Molecular recognition of SarZ by a designed minibinder

SarZ is a helix-turn-helix transcriptional regulator from Staphylococcus. The site considered here is mostly helical, with a few loop residues, and mixes aromatic and aliphatic side chains with charged ones.

The target sequence, which may represent one domain of the protein, is: MSNSTKKNLDHDLCFLFYITTKEVINRFNKFLKQYNISFPNYMVLSYIEDDEEVFVKTLCNKLFLDSGTISPIVKRLEKKNLVIRKRLPEDERKVMLSLTEEGKELKAQFKNISTQVINQLNLDSDEKEDYYNMMRGFAQKNLSQPEV

The starting binder, 82 residues long, is: SSEADEAEYRDLARKARIVAHYHFFGDDDEDEDDLTPEVRRLKAKAASLSPEQIAAMMLVLFQGPNPGNIRRQIAIFRRLLQ

Structure prediction before any mutation:
């Protein structure tokens, strides 16, 4: 009788993705707690350039977020006075975002959070580069490209 | 038909990504009144799924629609998303 249940690489690999993703997000949240924002809020703020207006659709594409999940995030950021939301007069479905001065000041404080998270991991420089190249290749092969 | 299968896959995958979003991020500072009824239901679903169920859902999402396997992929999504 074969040991058909002894090795299930597909499930093991997917579970490793799940565990490592969850741990990285948990470490981000510990640093973000001092700013009273969540990881999704951090992601959206980080991808709005200080002196630009950006369409919400562009952010959805860049962040791989669904429109149903980004709308509550944007409303929360607006309530916190971190972003300005602007509907275009010619098409109310086209929504643009820009940072308030408070949003810019908060985003400026994020500058080393990802470095601090990665520094908590036991990775030397070669390992870090190997994981980066592997994950970048995975993302290019398996995830949709953002629209220009 | 294969067009109908791909359309169903896309709709289920959209819902699965919302479930995955709330499972991993959980957003306690979110106002529930800002959520559509669909998103509120999917957020609740995310709380009810086990890590193994989320991992299985993610495996299907990463594979993308596979013409030779798409009906099985749809069945997995339907079971997890009800």
């Amino acid at each position: 009788m074969s040991n058909s249940t002894k090795k299930n690489l597909d499930h093991d690999l997917c579970f490793l993705f799940y565990i490592t993703t969850k741990e990285v997000i948990n470490r981000f949240n510990k640093f973000l707690k001092q700013y009273n924002i969540s990881f999704p809020n951090y992601m959206v703020l980080s991808y709005i350039e200080d002196d630009e207006e950006v369409f919400v659709k562009t952010l959805c594409n860049k962040l791989f977020l669904d429109s149903g999940t980004i709308s509550p995030i944007v409303k929360r950021l607006e309530k916190k006075n971190l972003v300005i939301r602007k509907r275009l007069p010619e098409d109310e479905r086209k929504v643009m975002l820009s940072l308030t001065e408070e949003g810019k000041e908060l985003k400026a404080q994020f500058k080393n959070i990802s470095t601090q998270v990665i520094n908590q991991l036991n990775l030397d420089s070669d390992e870090k580069e190997d994981y980066y190249n592997m994950m970048r290749g995975f993302a290019q092969k398996n995830l949709s490209q953002p629209e220009v | 038909s294969s067009e109908a299968d791909e359309a169903e896959y896309r709709d289920l995958a959209r819902k699965a990504r919302i479930v995955a979003h709330y499972h991993f991020f959980g957003d306690d500072d979110e106002d529930e009144d800002d959520l559509t009824p669909e998103v509120r239901r999917l957020k609740a679903k995310a709380a009810s799924l086990s890590p193994e169920q989320i991992a299985a859902m993610m495996l299907v999402l990463f594979q993308g629609p596979n013409p030779g396997n798409i009906r099985r992929q749809i069945a997995i999504f339907r079971r997890l998303l009800q």

All structures here are models, so every effect on binding should be read as a prediction rather than a measurement. Each variant carries substitutions in the binder and is compared with the incumbent, the best design up to that point.

The first variant combines H21N and D34Y. Binder His21, in the first helix, rests on target Pro40 and Thr69, while Asp34, in the following loop, lies against target Pro72 and Lys75. The variant ranks far lower than the starting design. The model cannot place it reliably, so its contacts are unknown. Losing a ring at 21 or an acid beside a lysine could each be costly.

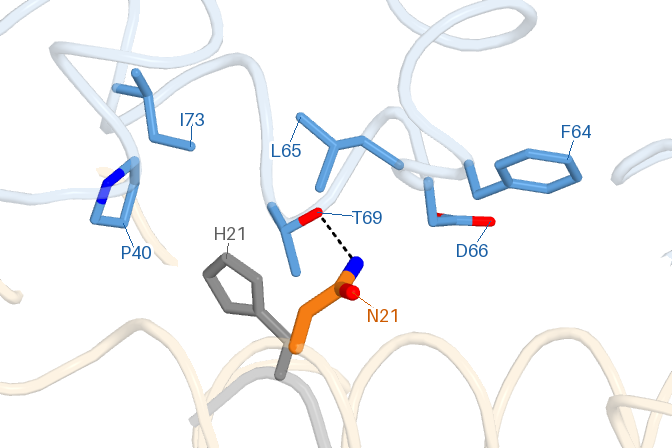
H21N near target Pro40, Leu65, Thr69 and Ile73, with the old side chain gray, the new one orange and target residues blue. Dashes in these pictures mark polar contacts in a single prediction; the text counts only contacts that most of the models share.

H21F replaces the same histidine, together with A56D at a third-helix position that has no steady target contact. The ranking is essentially unchanged, and the incumbent stays. Binder Phe21 keeps the histidine's partners and adds target Leu65. Asp56 makes no lasting contact, and binder Ala55 loses target Cys14, so a gain at one place may offset a loss at another.

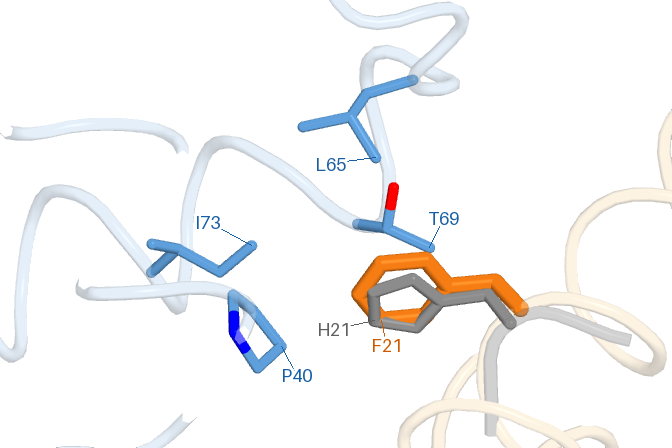
H21F with target Pro40, Leu65, Thr69 and Ile73.

H21F is next paired with E30I, which replaces a loop glutamate lying on target Pro72. The calculation favors this variant, and it becomes the incumbent. Binder Phe21 now touches target Pro40, Leu65, Thr69 and Ile73, while Ile30 covers Pro72 and Ile73. Two nonpolar side chains plausibly suit this largely hydrophobic patch better than histidine and glutamate do. Since H21F also appears in a neutral variant, it cannot take the credit alone.

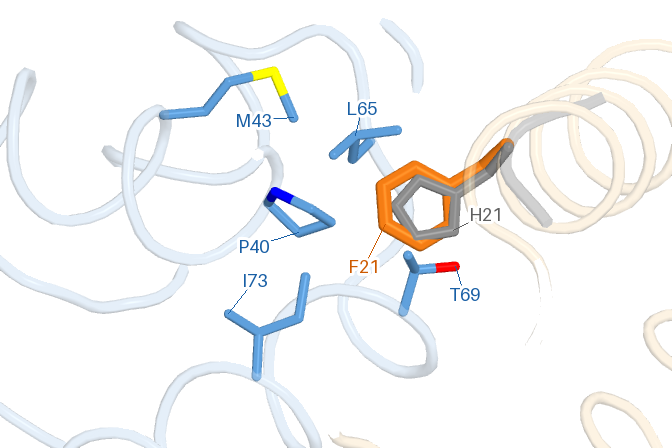
H21F with target Pro40, Met43, Leu65, Thr69 and Ile73.

I18Y and P51L alter the first and third helices, where binder Ile18 touches target Asp66 and binder Pro51 sits on target Tyr18. By the model, the variant is less likely to bind. The new tyrosine lies on target Gly68 and Thr69 instead, and Leu51 retains the proline's partner. Binder Val39 loses target Gly68 and binder Phe62 loses target Phe138, suggesting that the added bulk disturbs packing elsewhere.

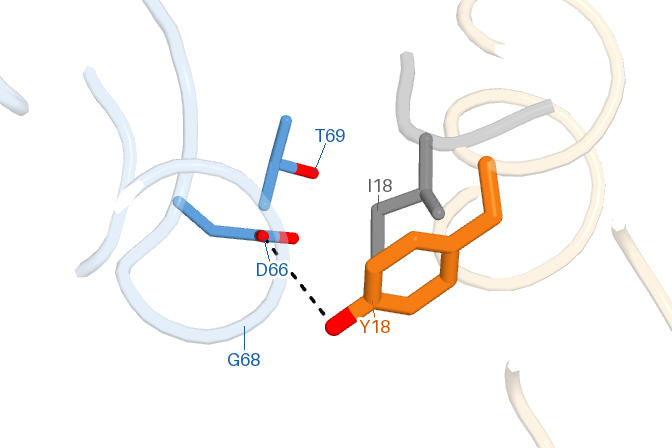
I18Y with target Asp66, Gly68 and Thr69.

L35Y and P51F place aromatic rings where binder Leu35 meets target Pro72 and binder Pro51 meets target Tyr18. The calculation strongly disfavors the pair. No dependable binding arrangement emerges. Crowding is a possible cause, and would agree with the lower rank of the variant carrying leucine at 51.

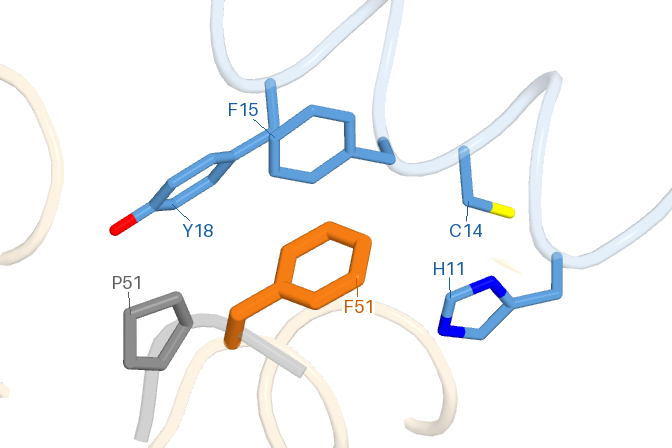
P51F with target His11, Cys14, Phe15 and Tyr18.

I18R and Y22E introduce charges into the first helix, replacing the isoleucine on target Asp66 and a tyrosine on target Thr69. This variant ranks far lower. Its placement on SarZ is uncertain, so no salt bridge from the arginine to Asp66 can be assumed. Charged groups may be poor replacements for the packing surfaces of the original residues.

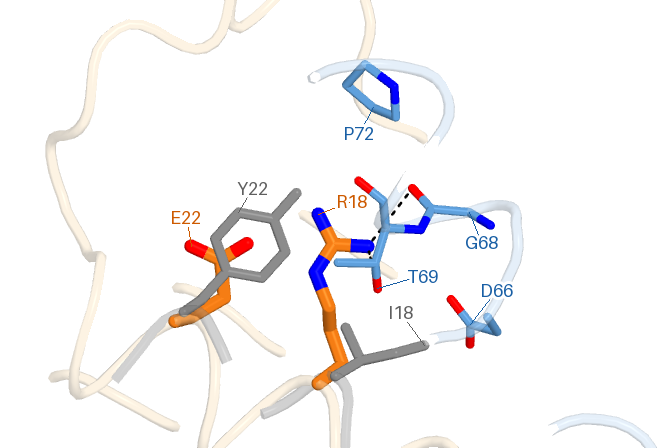
I18R and Y22E with target Asp66, Gly68, Thr69 and Pro72.

F62A and Q63L change neighbors in the third helix. Binder Phe62 lies against target Phe138 and Leu143, whereas Gln63 has no persistent partner on SarZ. The variant is less likely to bind, by the model. Ala62 still touches Phe138 but gives up Leu143, and Leu63 stays off the target. Reduced nonpolar coverage may contribute, as may a leucine with no target surface to cover.

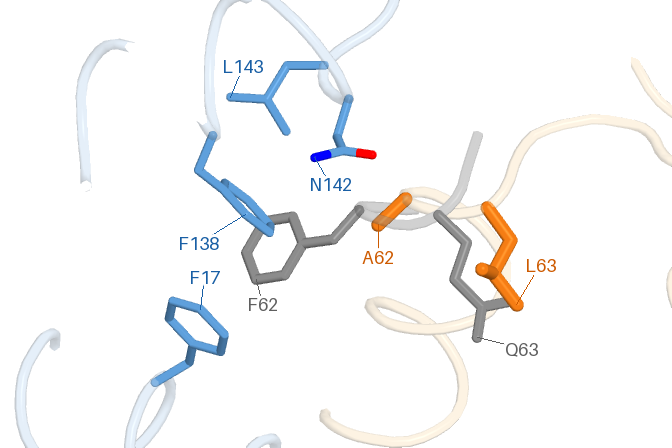
F62A and Q63L with target Phe17, Phe138, Asn142 and Leu143.

D29E lengthens a loop aspartate that forms salt bridges with target Arg76 and Lys80, and L61Y replaces a third-helix leucine that grazes target Asn142. Together they are disfavored by the calculation. Yet binder Glu29 keeps the salt bridges and adds hydrogen bonds to target Asn41 and, through the backbone, Arg76, while Tyr61 reaches target Leu143. These contacts do not explain the decline.

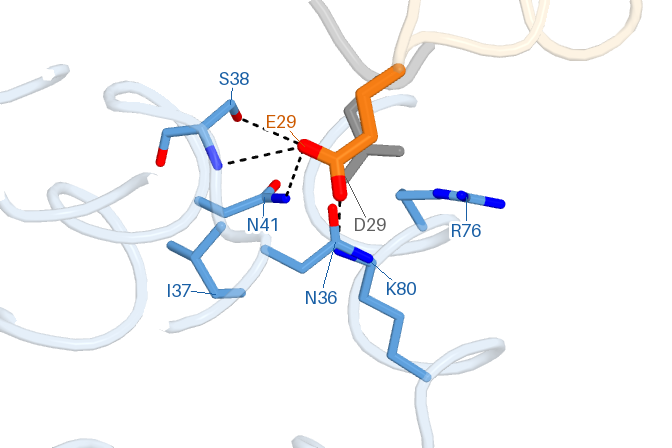
D29E with target Ser38, Asn41, Arg76 and Lys80.

A55V and F62I act on the third helix, where binder Ala55 touches target Cys14 and Phe62 touches target Phe138 and Leu143. The variant ranks about level with the incumbent, which is retained. Val55 extends to target Phe15 and Tyr18 as well as Cys14, while Ile62 has no steady contact. The gain and loss may cancel, and the contacts at 62 appear dispensable in this combination.

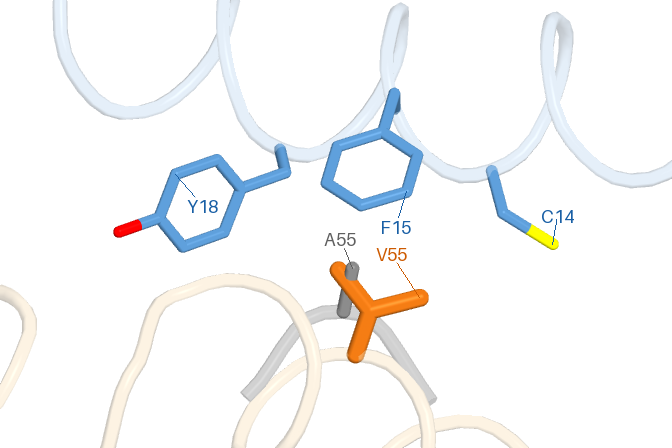
A55V with target Cys14, Phe15 and Tyr18.

R17K and H23W fall in the first helix. Binder Arg17 rests on target Pro146, and His23 both lies against target Tyr18 and hydrogen-bonds to it. The pair ranks lower. Lys17 only brushes target Phe64, Trp23 touches Tyr18 without the hydrogen bond, and binder Phe62 loses target Phe138. A larger ring may be poor compensation for a polar link.

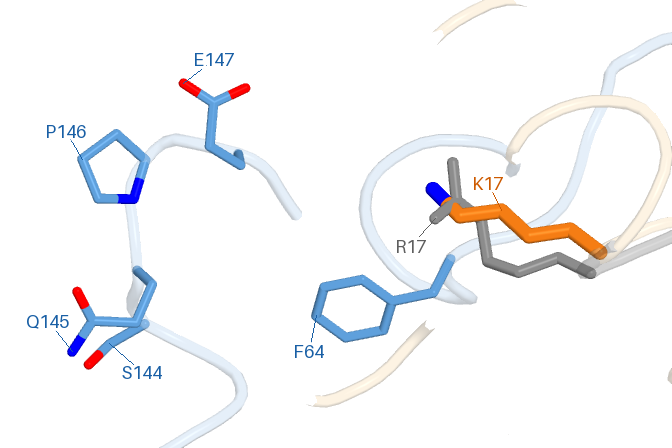
R17K with target Phe64, Ser144, Gln145, Pro146 and Glu147.

D28E and L35V are conservative loop substitutions, at an aspartate that skims target Ser38 and the leucine on target Pro72. The model judges the variant less likely to bind. It also fails to settle on a trustworthy pose. Both larger and smaller replacements of binder Leu35 accompany this uncertainty, hinting at a specific fit, although neither is tested alone.

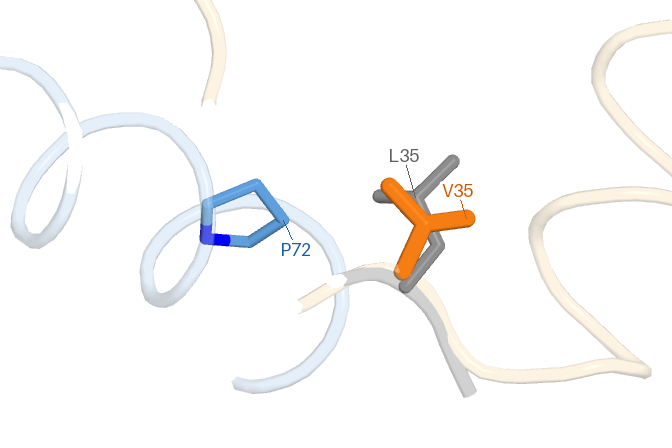
L35V with target Pro72.

F62Y and Q63F return to the phenylalanine on target Phe138 and Leu143 and its neighbor without a stable contact. The calculation disfavors this combination. Binder Tyr62 keeps the same partners and Phe63 gains none, so the contacts offer no clear explanation. As with Q63L, a hydrophobic residue is added where it does not engage SarZ.

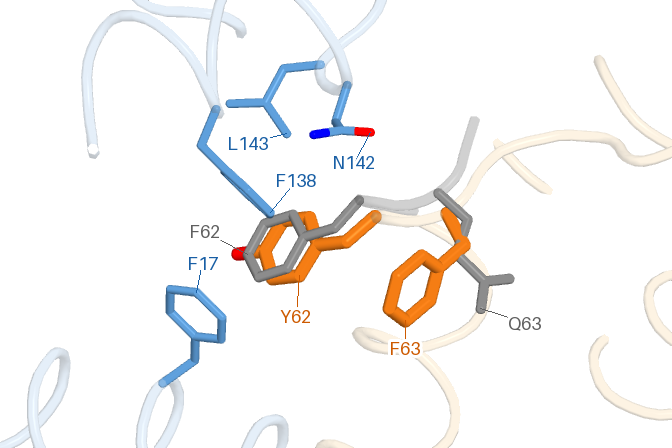
F62Y and Q63F with target Phe17, Phe138, Asn142 and Leu143.

H23N replaces the histidine hydrogen-bonded to target Tyr18, and V39Y replaces a second-helix valine on target Gly68. This variant ranks far higher and becomes the incumbent. Binder Asn23 preserves the bond to Tyr18 and adds a backbone hydrogen bond with target Lys22. Binder Tyr39 still covers Gly68, and also lies against target Asp66 and hydrogen-bonds to it. Elsewhere, binder Phe21 gains target Met43 and Ala55 gains target Phe15, though Phe62 loses target Leu143. A compact amide and a ring with a polar tip probably complement these partly polar surfaces, but their contributions cannot be separated.

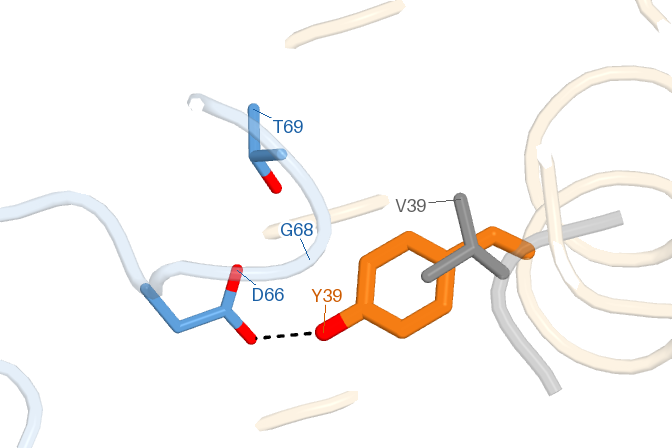
V39Y with target Asp66, Gly68 and Thr69.

D29S and Y39L replace the aspartate paired with target Arg76 and Lys80 and the tyrosine bonded to target Asp66. By the model, binding becomes much less likely. Binder Ser29 keeps a backbone hydrogen bond and packing with Arg76 but forms no salt bridges, and Leu39 touches only target Gly68. Binder Phe21 cedes target Met43 to Phe25, and Ile30 loses target Ile73. Removing polar anchors in two places probably loosens the packing nearby.

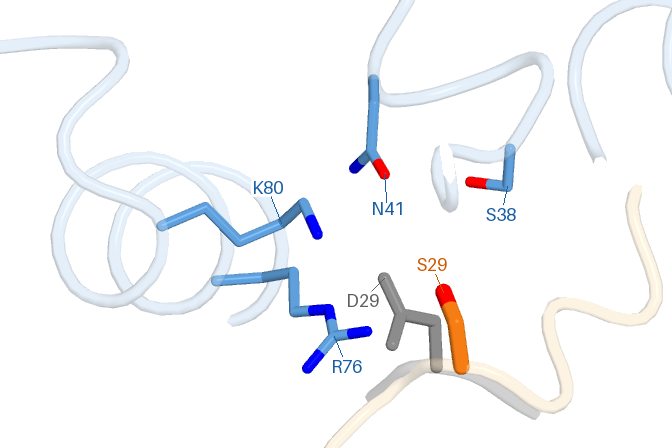
D29S with target Ser38, Asn41, Arg76 and Lys80.

N23R and F62Y change the asparagine linked to target Tyr18 and Lys22 and the phenylalanine now lying on target Phe17 and Phe138. The variant is strongly disfavored by the calculation. Binder Arg23 still bonds to Tyr18 but loses the backbone link to Lys22, and Tyr62 trades Phe17 for target Leu143. A long cation may fit poorly beside a lysine, although F62Y also occurs in an earlier lower-ranking variant and may share responsibility.

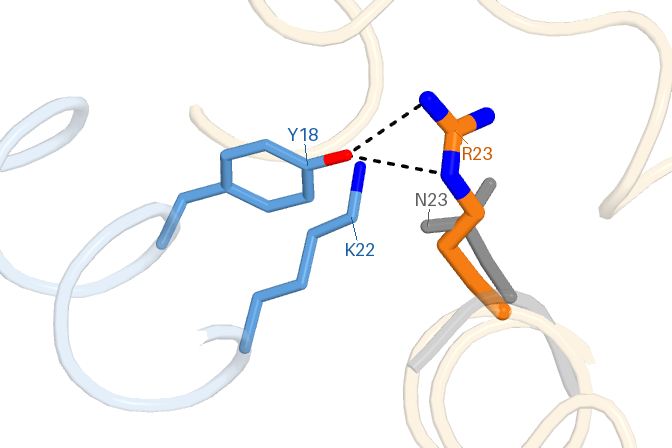
N23R with target Tyr18 and Lys22.

R17M and D29G replace an arginine now barely reaching target Ser144 and the aspartate bridging to target Arg76 and Lys80. The result ranks far lower. Binder Met17 has no lasting contact, and Gly29 retains only a backbone hydrogen bond to Arg76. Binder Phe21 loses target Met43 and Ile73, and Ala55 loses target Cys14. The parallel with D29S suggests that the charge at 29 matters, though the D29E variant indicates that keeping it is no guarantee.

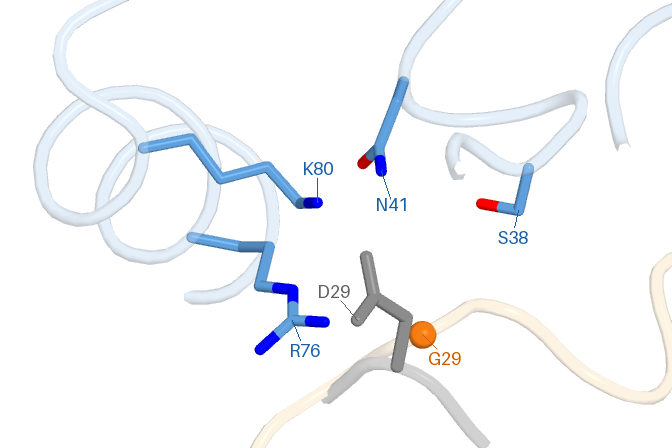
D29G with target Ser38, Asn41, Arg76 and Lys80.

F24I and D27G lie in the first helix and the adjoining loop. Binder Phe24 contacts target Tyr18, Thr21 and Lys22, while Asp27 hydrogen-bonds to target Ser38 and touches Pro40. The variant ranks higher and replaces the incumbent. Ile24 keeps Tyr18 and Thr21, Gly27 has no steady contact, and binder Phe25 loses target Pro40. Contacts alone do not account for the improvement, but a smaller side chain and a more flexible loop might relieve strain.

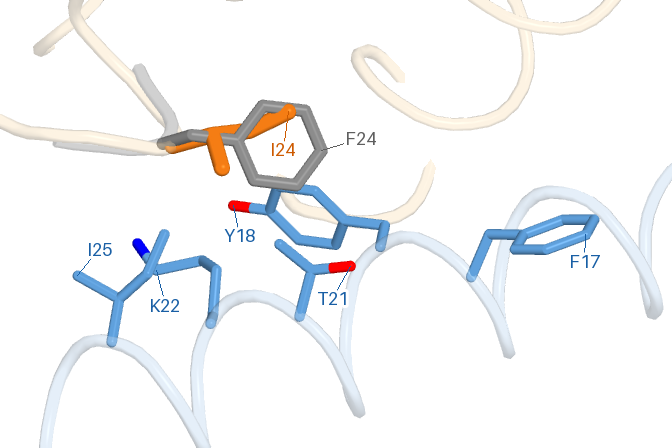
F24I with target Phe17, Tyr18, Thr21, Lys22 and Ile25.

This design is the best overall, carrying H21F, H23N, F24I, D27G, E30I and V39Y. It ranks far higher than the starting binder, and its interface is predicted with confidence.

Its sequence is: SSEADEAEYRDLARKARIVAFYNIFGGDDIDEDDLTPEYRRLKAKAASLSPEQIAAMMLVLFQGPNPGNIRRQIAIFRRLLQ

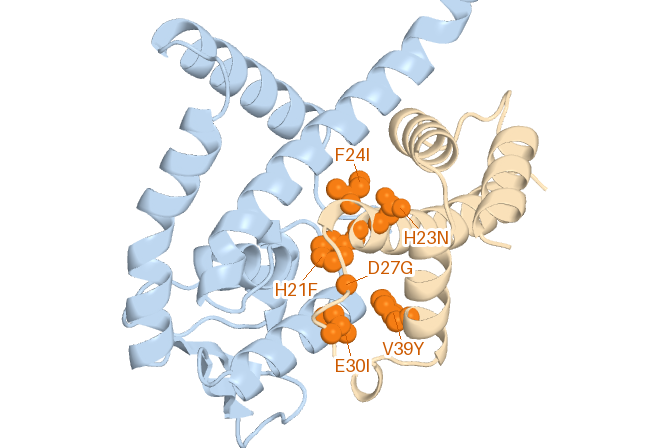
The final complex, with the target pale blue, the binder pale orange and side chains that differ from the start as orange spheres.

The predictions favor a binder that covers SarZ's nonpolar patches and matches the polar groups around them. Phenylalanine at binder position 21 covers target Pro40, Met43, Leu65, Thr69 and Ile73, with Ile30 and Leu35 on target Pro72 and Phe25 on target Ile25 and Phe39. Binder Ile24, Pro51, Ile54 and Met58 surround target Tyr18, while Ala55 and Leu59 meet target Cys14 and Phe62 reaches target Phe138.

The favored polar features are a compact amide at binder position 23 for target Tyr18 and Lys22, tyrosine at 39 for target Asp66, and an acidic loop, with Asp29 facing target Arg76 and Lys80 and Asp31 and Asp34 facing target Lys79. Glycine at 27 belongs to the favored design without touching the target steadily. Because substitutions are tested in pairs, the cautions are provisional: the calculation disfavors variants that remove the charge at 29, replace Ile18 or Leu35, add bulk at 23 or 51, or put a hydrophobic residue at 63.